A protein surface that mixes leucines with charged side chains poses a double problem for a binder, which must cover the hydrocarbon closely without stranding the charges beside it. The site studied here, a largely helical stretch near the N-terminus of the purine-binding chemotaxis protein CheW from Gammaproteobacteria, is such a surface. The binder is a 94-residue minibinder.

Target sequence: MSTTDLRALRNEPFAILEQLEERLGAARLDALGSGGQAQSWTGLGFRLGSQWFVAPREDVREVIAPPRTTRVPNAQPWLSGLANVRGELLAIIDLPRFFELPPGDNTRGQRVLVLNSKRTPAGLLVDEIAGYRQFTASEQRNEMKSTAQPYTPFLLGAFVREGHPWFAFSLHRLAHSETFRAAAA

Starting design: GIDRVYRRLASSAELRRVSPGKGLRIRRGTAPDGRPEVVARLAIPGRPEITVRFRLDADGRVTVPEEDAVFLLTAPPTLAELEVLVMLFRVALQ

The predicted pose of the binder on its target:
């Protein structure tokens, strides 16, 4: 982040908060792997296509059923539209389409993760929720498989449980990306 | 005014939960230009003190001085500092 970008943030304290929240998520995962007394790390499990992820607990404000949306003309294909959720207008982002995944054939399990951000009012459509998952240091892995490649800019790390990878996914990193901000503003 | 921000910080159970043993002090202050401000200081043993000054702009929105914003976003705060700083901003910006 350039010096000019940092100076502009003095007038946007919610942007400062979002940057600190992103760092907190990364620091919590680092603390688990540092050999300290951190015993576990908890995240909300979700699926995109065939890949499982865990978002830091603090990144998600709430989980809701997919709301009806109003389409936005000339918007990106991964913007499902705008939804009024208890008086708040949210941009609903189709994450599988954002990552260009093949269309799924089962939409009954889909849920929306409402991003815990006052600056970025968005909901993230995912294929399935696995609930909160607690991981230990022994389940951490430093090396990520090639299947992580499309998601790498947003990943904090990975866990393996019962032979299955779970990628720790920072929703704040997603929200900071240029592509996402252009659609969710 | 700024007294609203002070009262939020002084009365927040959420902030009090994350701050024990971390040297968080919240006081009223006066900016160099005479405007009232709220000053939060975080003094974890073994770490440099962190200062965050909350002010209001002409529209009544919460701001921080440029030097505080630059420091917060360029210094590498520890996990313990980040837990307090995140809650501090969440409460101040309510």
């Amino acid at each position: 982040m350039s010096t000019t970008d940092l100076r502009a943030l003095r007038n946007e304290p919610f942007a400062i908060l979002e940057q600190l929240e992103e760092r907190l998520g990364a620091a919590r995962l680092d603390a688990l792997g540092s050999g300290g007394q951190a015993q576990s790390w908890t995240g909300l499990g979700f699926r995109l296509g065939s890949q499982w992820f865990v978002a830091p607990r603090e990144d998600v404000r709430e989980v809701i059923a997919p709301p009806r949306t109003t389409r936005v003309p000339n918007a990106q294909p991964w913007l499902s539209g705008l939804a009024n959720v208890r008086g708040e207008l949210l941009a609903i982002i189709d994450l599988p389409r954002f990552f260009e995944l093949p269309p799924g054939d089962n939409t009954r399990g889909q849920r929306v993760l409402v991003l815990n951000s006052k600056r970025t009012p968005a909901g993230l459509l995912v294929d399935e929720i696995a609930g909160y998952r607690q991981f230990t240091a022994s389940e951490q892995r430093n090396e990520m498989k090639s299947t992580a490649q499309p998601y790498t800019p947003f990943l904090l790390g990975a866990f393996v449980r019962e032979g299955h990878p779970w990628f720790a996914f920072s929703l704040h990193r997603l929200a900071h990306s240029e592509t996402f901000r252009a659609a969710a503003a | 005014g700024i007294d609203r921000v002070y009262r939020r910080l002084a009365s927040s159970a959420e902030l009090r939960r994350v701050s024990p043993g971390k040297g968080l002090r919240i006081r009223r202050g006066t900016a160099p230009d005479g405007r009232p401000e709220v000053v939060a200081r975080l003094a974890i043993p073994g770490r440099p003190e962190i200062t965050v000054r909350f002010r209001l702009d002409a529209d009544g929105r919460v701001t921080v001085p440029e030097e505080d914003a630059v420091f917060l976003l360029t210094a590498p705060p520890t996990l313990a500092e980040l837990e307090v700083l995140v809650m501090l901003f969440r409460v101040a910006l309510q």

All structures and effects here are computed, with each outcome decided by a modelled interface rather than an experiment. At the start, the binder's third helix lies against the target from Leu6 to Arg23, and its fourth runs along the target from Pro13 to Arg28. Each trial edits the working design, the best found so far. Edited positions always belong to the binder, and the residues they touch belong to the target.

The first trial is V64I/A75G/R90H. Loop residues Val64 and Ala75 only graze the target, while Arg90, in the fourth helix, rests on Leu17 and forms a salt bridge with Glu21. Applied to this binder, the edits are predicted to be neutral for binding, and the working design stands. Ile64 settles against Ile16, and His90 keeps Leu17 while hydrogen bonding to Glu21, which suggests that a full charge pair is dispensable here.

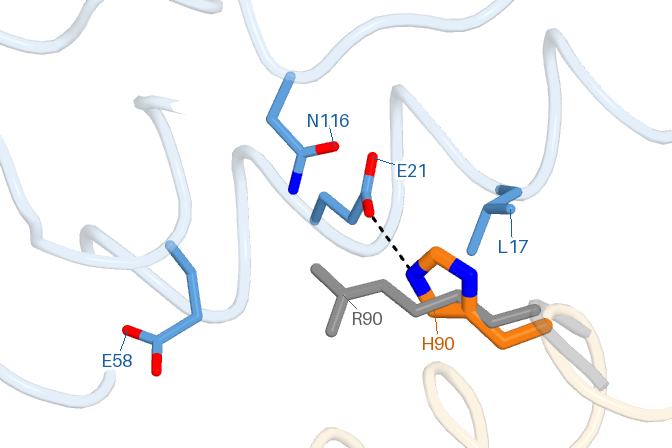
R90H beside target Leu17 and Glu21, with the old side chain gray, the new one orange and the target's residues blue. In every panel, a dashed line is a polar contact in that particular model; the description keeps to bonds found in a majority of the models.

The second trial, E66V/L82F/E83Q, alters both helices. Glu66 pairs with Arg7 and Arg10, Leu82 lies against Arg23 and Leu24, and Glu83 pairs with Arg28. Of the two, the working design and this variant, the better predicted binder is the working design. Phe82 spreads onto Leu20 and Ala27, but neither Val66 nor Gln83 can form a salt bridge. The lost charges, the bulkier ring or both may be responsible.

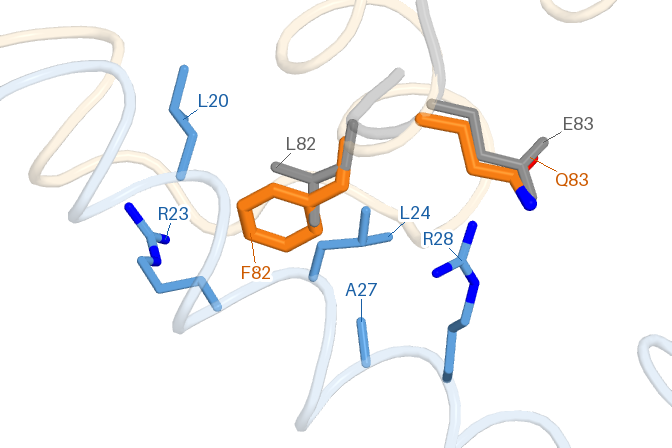
L82F and E83Q with target Leu20, Arg23, Leu24, Ala27 and Arg28.

In E66D/L73R/V86I, the acid facing Arg7 and Arg10 is shortened. Leu73, in the third helix, covers a broad patch including Leu6, Leu9, Ile16 and Leu20, and Val86, in the fourth, meets Leu20, Glu21 and Leu24. It would seem that the edits leave predicted affinity where it was, so they are not kept. Asp66 and Arg73 both hydrogen bond to Asn11, with Arg73 close to the like charge of Arg10, and Ile86 adds Leu17. Binder residues Ala69 and Leu72 move onto Ile16, perhaps compensating for the missing leucine.

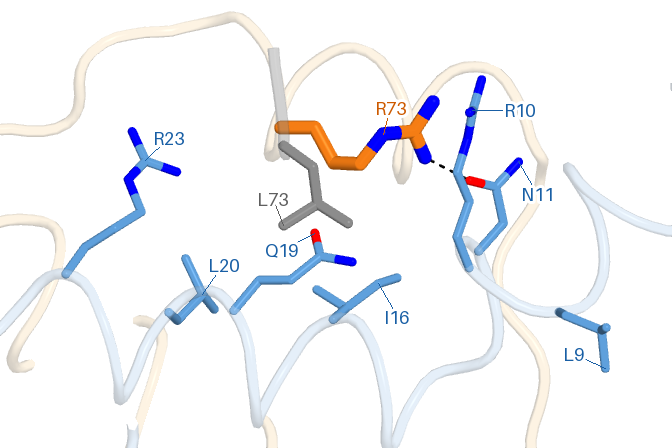
L73R among target Leu9, Arg10, Asn11, Ile16, Gln19, Leu20 and Arg23.

Next comes V62T/L82N/F89N. Val62, on a strand, brushes Pro13; Leu82 contacts Arg23 and Leu24; and Phe89 covers Ile16, Leu17 and Leu20. With these edits, predicted binding comes out far weaker than for the working design. No reliable complex emerges, so there are no new contacts to inspect. A plausible cause is that small amides, which favor water, replace much of the fourth helix's nonpolar face.

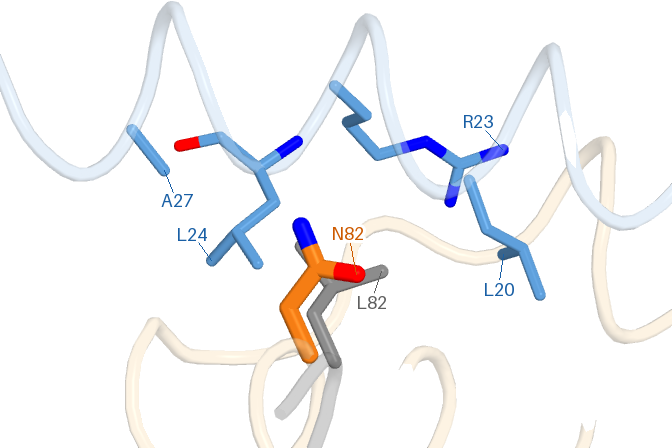
L82N with target Leu20, Arg23, Leu24 and Ala27.

The fifth trial, P65K/E66Q/L82P, replaces a loop proline that skims Arg10, the glutamate paired with Arg7 and Arg10, and the leucine against Arg23 and Leu24. For this binder, the combination is predicted to hinder binding severely. The variant cannot be placed on the target with confidence. Proline lacks the backbone hydrogen that a helix needs and probably distorts the fourth helix, although added positive charge near the target's arginines could contribute.

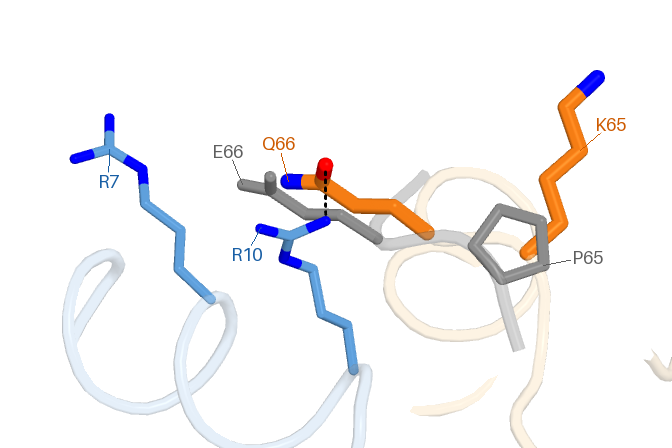
E66Q and P65K with target Arg7 and Arg10.

A69H/L73D/L79M changes the alanine against Arg10, the leucine on the broad nonpolar patch, and Leu79, which meets Ala27 and Arg28 from the start of the fourth helix. The set is predicted to be neutral for binding and is not adopted. His69 only grazes Arg7 and Asp73 makes no lasting contact, while Met79 extends to Ala31 and the binder's Glu83 and Leu85 gain Leu24 and Leu20. The fourth helix seems able to make up for a looser third.

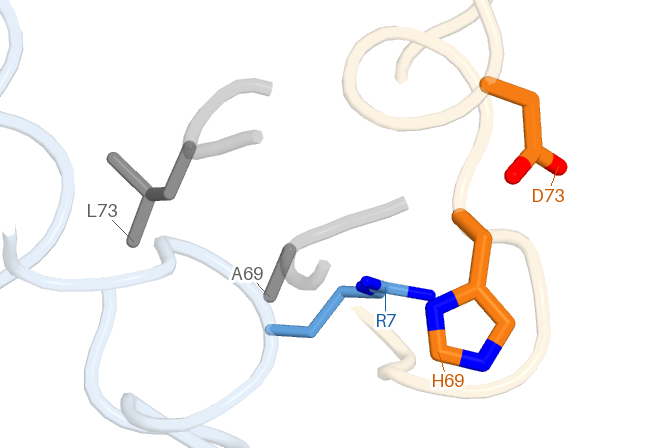
L73D and A69H near target Arg7, with the old binder laid onto the new pose.

The seventh trial is A69P/L72A/L93K. Ala69 touches Arg10, the backbone of Leu72 hydrogen bonds to Arg23, and Leu93, at the end of the fourth helix, lies on Pro13 and Phe14. Between this variant and the working design, the prediction favors the working design. Pro69 and Ala72 lose touch with the target, and the binder's Phe71 takes up Leu6, Arg7 and Arg10, suggesting a rearranged third helix. Lys93 keeps the old partners but brings a charge to a nonpolar spot, another possible cost.

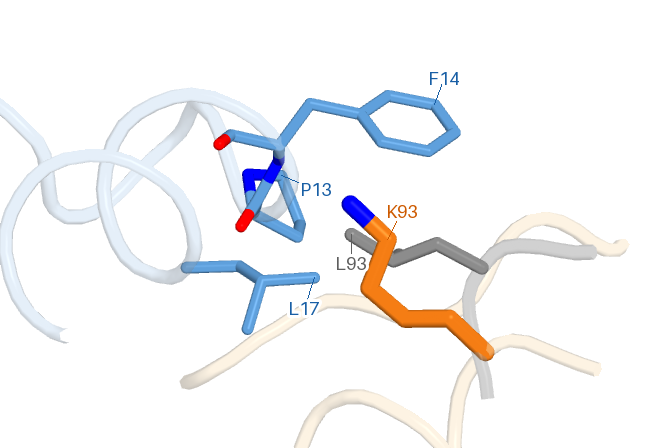
L93K with target Pro13, Phe14 and Leu17.

In P65Y/L85I/V86D, the outgoing Pro65 and Leu85 have only slight contact with Arg10 and Leu20 respectively, whereas Val86 sits against Leu20, Glu21 and Leu24. The edits appear to leave predicted affinity unchanged, and the working design remains. Tyr65 finds no stable partner, and Asp86 retains Leu24 but approaches the like charge of Glu21. That expected penalty may be offset by Ile85 closing on Leu20 and the binder's Val64 on Ile16.

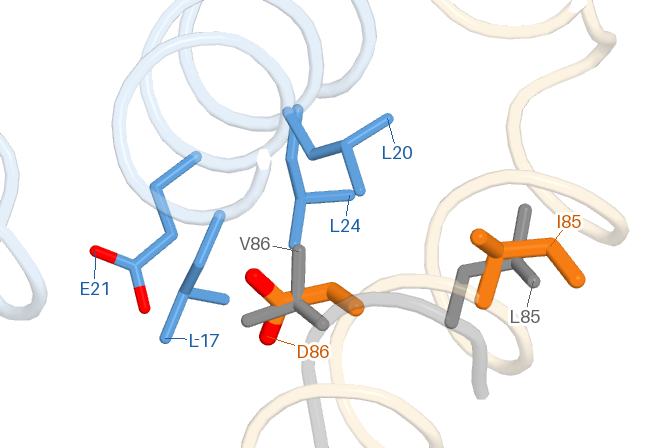
V86D and L85I with target Leu17, Leu20, Glu21 and Leu24.

L79T/L82Y/L93V replaces leucines along the fourth helix: Leu79 at Ala27 and Arg28, Leu82 at Arg23 and Leu24, and Leu93 at Pro13 and Phe14. Modelled binding comes out weaker than for the working design, which is retained. Thr79 makes only glancing contact, Val93 keeps its partners, and Tyr82 spreads onto Leu20 and Ala27 as phenylalanine did. The binder's Leu72 loses its backbone hydrogen bond to Arg23. Again a ring at 82 touches more without an overall gain, though the looser fit at 79 could equally be the cause.

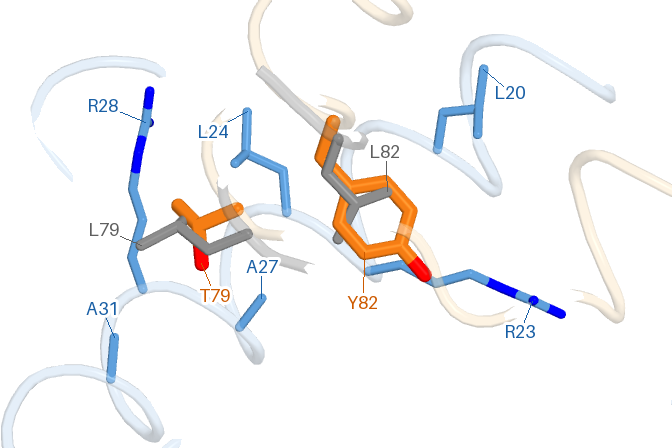
L82Y and L79T with target Leu20, Arg23, Leu24, Ala27, Arg28 and Ala31.

The tenth trial, V62I/V70E/V86H, exchanges valines that skim Pro13, touch Arg7, and lie against Leu20, Glu21 and Leu24, respectively. For this binder, the combination is predicted to help binding, and it becomes the working design. Ile62 remains peripheral, Glu70 contacts Leu6, and His86 keeps the partners of the valine. The binder's Leu85 and Leu93 gain Leu20 and Leu17, suggesting a better-seated fourth helix. A ring that can both pack and hydrogen bond suits this border between leucines and an acid, but no edit can be credited alone.

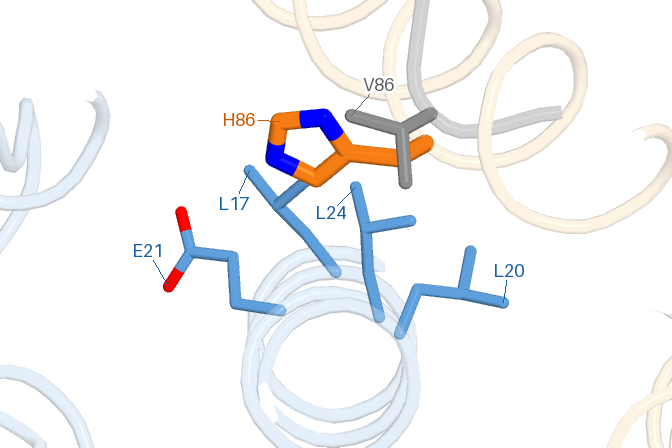
V86H with target Leu17, Leu20, Glu21 and Leu24.

F71V/T78D/R90N follows. Phe71, in the third helix, and Thr78, in a loop, make no persistent contact, while Arg90 touches Leu17, pairs with Glu21 and now hydrogen bonds to Asn116. Applied to this binder, the edits are predicted to be beneficial, and all are carried forward. Val71 and Asp78 stay off the target, and Asn90 retains only Leu17. The binder's His86 now hydrogen bonds to Glu21, so the shorter side chain at 90 may leave the acid to the histidine. Indirect effects of the other edits are also possible.

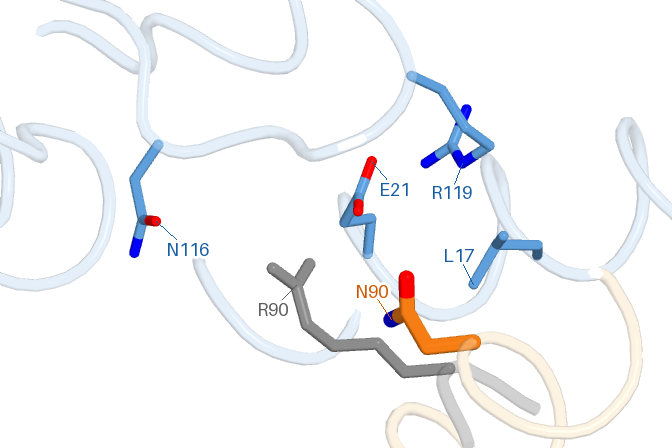
R90N with target Leu17, Glu21, Asn116 and Arg119.

The twelfth trial is E14F/L82Y. The binder's Glu14 lies in its second helix and has no regular partner on the target, while Leu82 still meets Arg23 and Leu24. Of the two designs, the better predicted binder is by far the working design. The variant yields no trustworthy pose. Tyrosine may be too bulky here, in keeping with the earlier rings at 82, but an effect of Phe14 on the binder's own fold cannot be excluded.

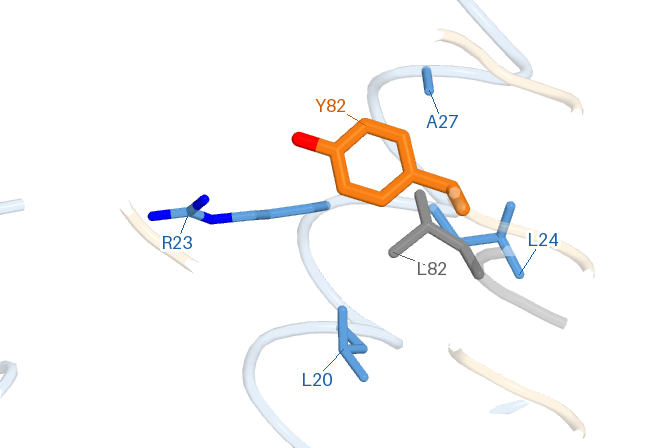
L82Y with target Leu20, Arg23, Leu24 and Ala27.

E14Q/E83Y replaces the same outlying binder glutamate together with Glu83, the partner of Arg28. It would seem that the pair leaves predicted affinity much lower, and it is discarded. Again the complex cannot be modelled with confidence. Loss of the salt bridge is a reasonable explanation and fits the second trial, although both variants at position 14 have now fared badly too.

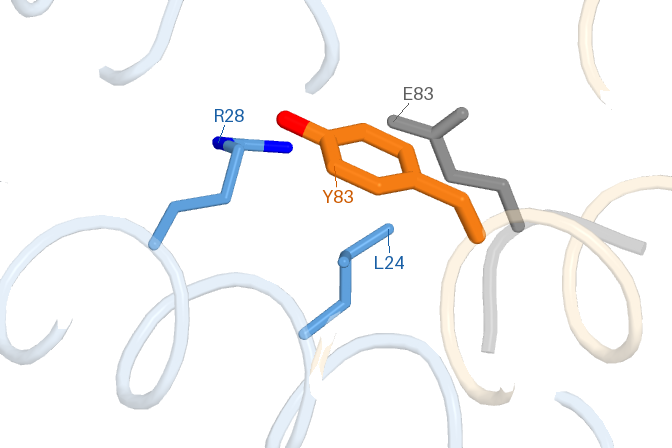
E83Y with target Leu24 and Arg28.

In R27E/P32E/H86V, the binder's Arg27 and Pro32, in a strand and a loop, have no consistent contact with the target. His86 touches Leu20 and Leu24 and hydrogen bonds to Glu21. With these edits, predicted binding comes out far weaker, and the working design holds. The new glutamates stay clear of the interface. Val86 touches the same residues as histidine but cannot make its hydrogen bond, and the binder's Leu85 and Leu93 let go of Leu20 and Leu17, which points to position 86 as a likely cause.

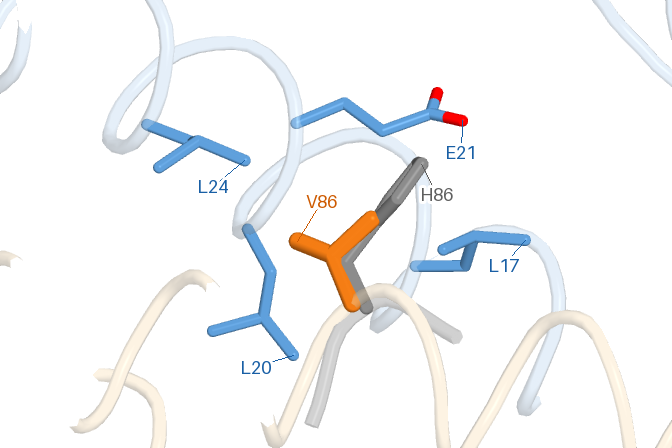
H86V with target Leu17, Leu20, Glu21 and Leu24.

The fifteenth trial, A31D/H86V/N90R, changes the binder's Ala31, a strand residue off the interface, along with His86 at Glu21 and Asn90 at Leu17. For this binder, the edits are predicted to hinder binding greatly, and they are dropped. Asp31 remains off the target and Arg90 regains its salt bridge with Glu21, yet Leu85 and Leu93 of the binder lose the same contacts as before. Pairing with the acid from position 90 apparently does not replace the histidine.

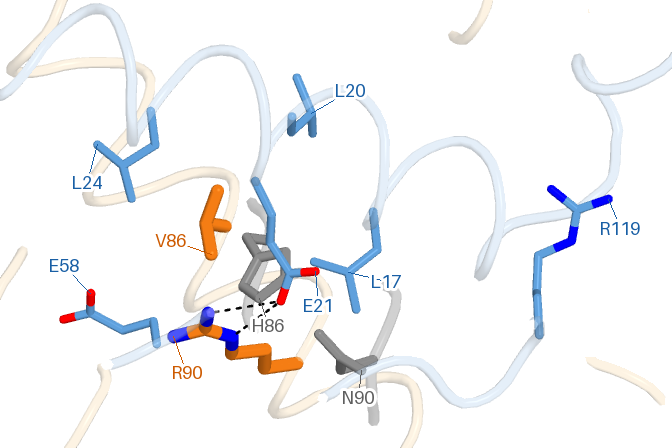
H86V and N90R with target Leu17, Leu20, Glu21, Leu24, Glu58 and Arg119.

L79A/H86V shortens the leucine against Ala27 and Arg28 and replaces the histidine bonded to Glu21. The pair is predicted to be strongly detrimental to binding and is not kept. Ala79 reaches only Ala27, while the hydrogen bond and the same contacts of binder Leu85 and Leu93 disappear. H86V is never tested alone, but this repeated pattern with different companions implies that histidine helps seat the whole helix.

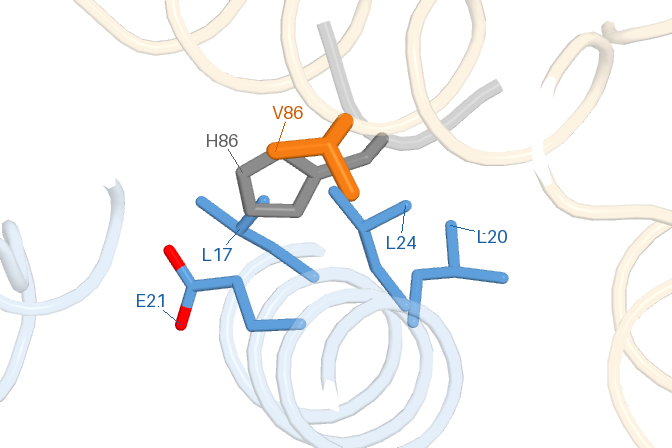
H86V with target Leu17, Leu20, Glu21 and Leu24.

The seventeenth trial is I62V/L73V/F89Y. Ile62 brushes Pro13, Leu73 touches Leu9 and Gln19 with its backbone bonded to Arg23, and Phe89 covers Ile16, Leu17 and Leu20. Of the two designs, the working design is predicted to bind far better. Val62 stays marginal, Val73 shifts to Thr3 and Leu6, and Tyr89 keeps its partners, but the binder's Val64, His86 and Asn90 lose Ile16, Leu20 and Leu17. Since position 73 accepted larger changes earlier, a hydroxyl intruding on the nonpolar patch is the likelier, though unproven, cause.

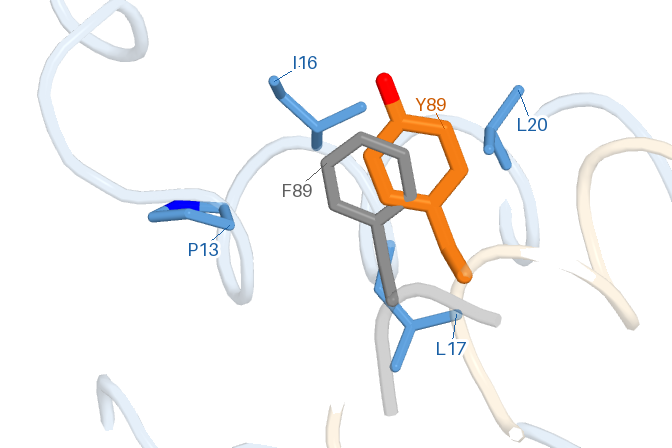
F89Y with target Pro13, Ile16, Leu17 and Leu20.

In E66R/L79V, the outgoing glutamate touches Leu6 and pairs with Arg10, and the outgoing leucine meets Ala27 and Arg28. The edits appear to leave predicted affinity higher, and the variant becomes the working design. Arg66 gives up the salt bridge and only skims Asn11, while Val79 preserves both partners. The binder's Leu73 returns to Ile16 and Leu20, and its Ala75 backbone hydrogen bonds to Arg23. Releasing Arg10 or trimming position 79 may let the intervening segment settle closer.

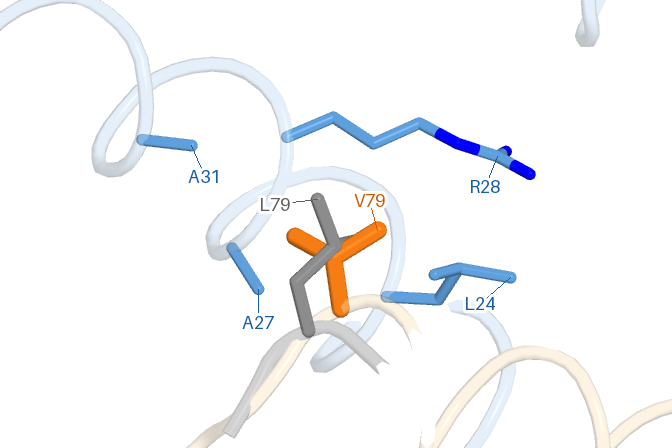
L79V with target Leu24, Ala27, Arg28 and Ala31.

This variant is the best overall. It carries V62I/E66R/V70E/F71V/T78D/L79V/V86H/R90N, has a confidently modelled interface and is predicted to bind far better than the starting design.

Final design: GIDRVYRRLASSAELRRVSPGKGLRIRRGTAPDGRPEVVARLAIPGRPEITVRFRLDADGRITVPREDAEVLLTAPPDVAELEVLHMLFNVALQ

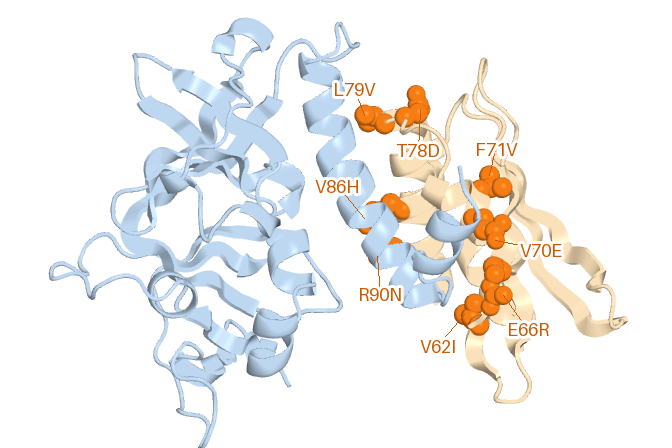
The whole final complex, with the target pale blue, the binder pale orange and side chains that differ from the start as orange spheres.

The predictions favor a binder that lays a mostly nonpolar helical face along the target from Pro13 to Arg28. That means leucine at 93 over Pro13, Phe14 and Leu17, phenylalanine at 89 over Ile16, Leu17 and Leu20, leucines at 85 and 82 against Leu20 and Leu24, and an aliphatic residue at 79 large enough to reach Arg28. The favored polar partners are histidine at 86 for Glu21, with a short asparagine nearby at 90, and glutamate at 83 for Arg28. The third helix is more forgiving: Leu73 fits its patch but can be replaced, and salt bridges to Arg7 and Arg10 are dispensable. With the caution that edits always came in groups, the predictions argue against rings, amides or proline at 82, polar groups at 89, lysine at 93, loss of the acid at 83, and a return to valine at 86.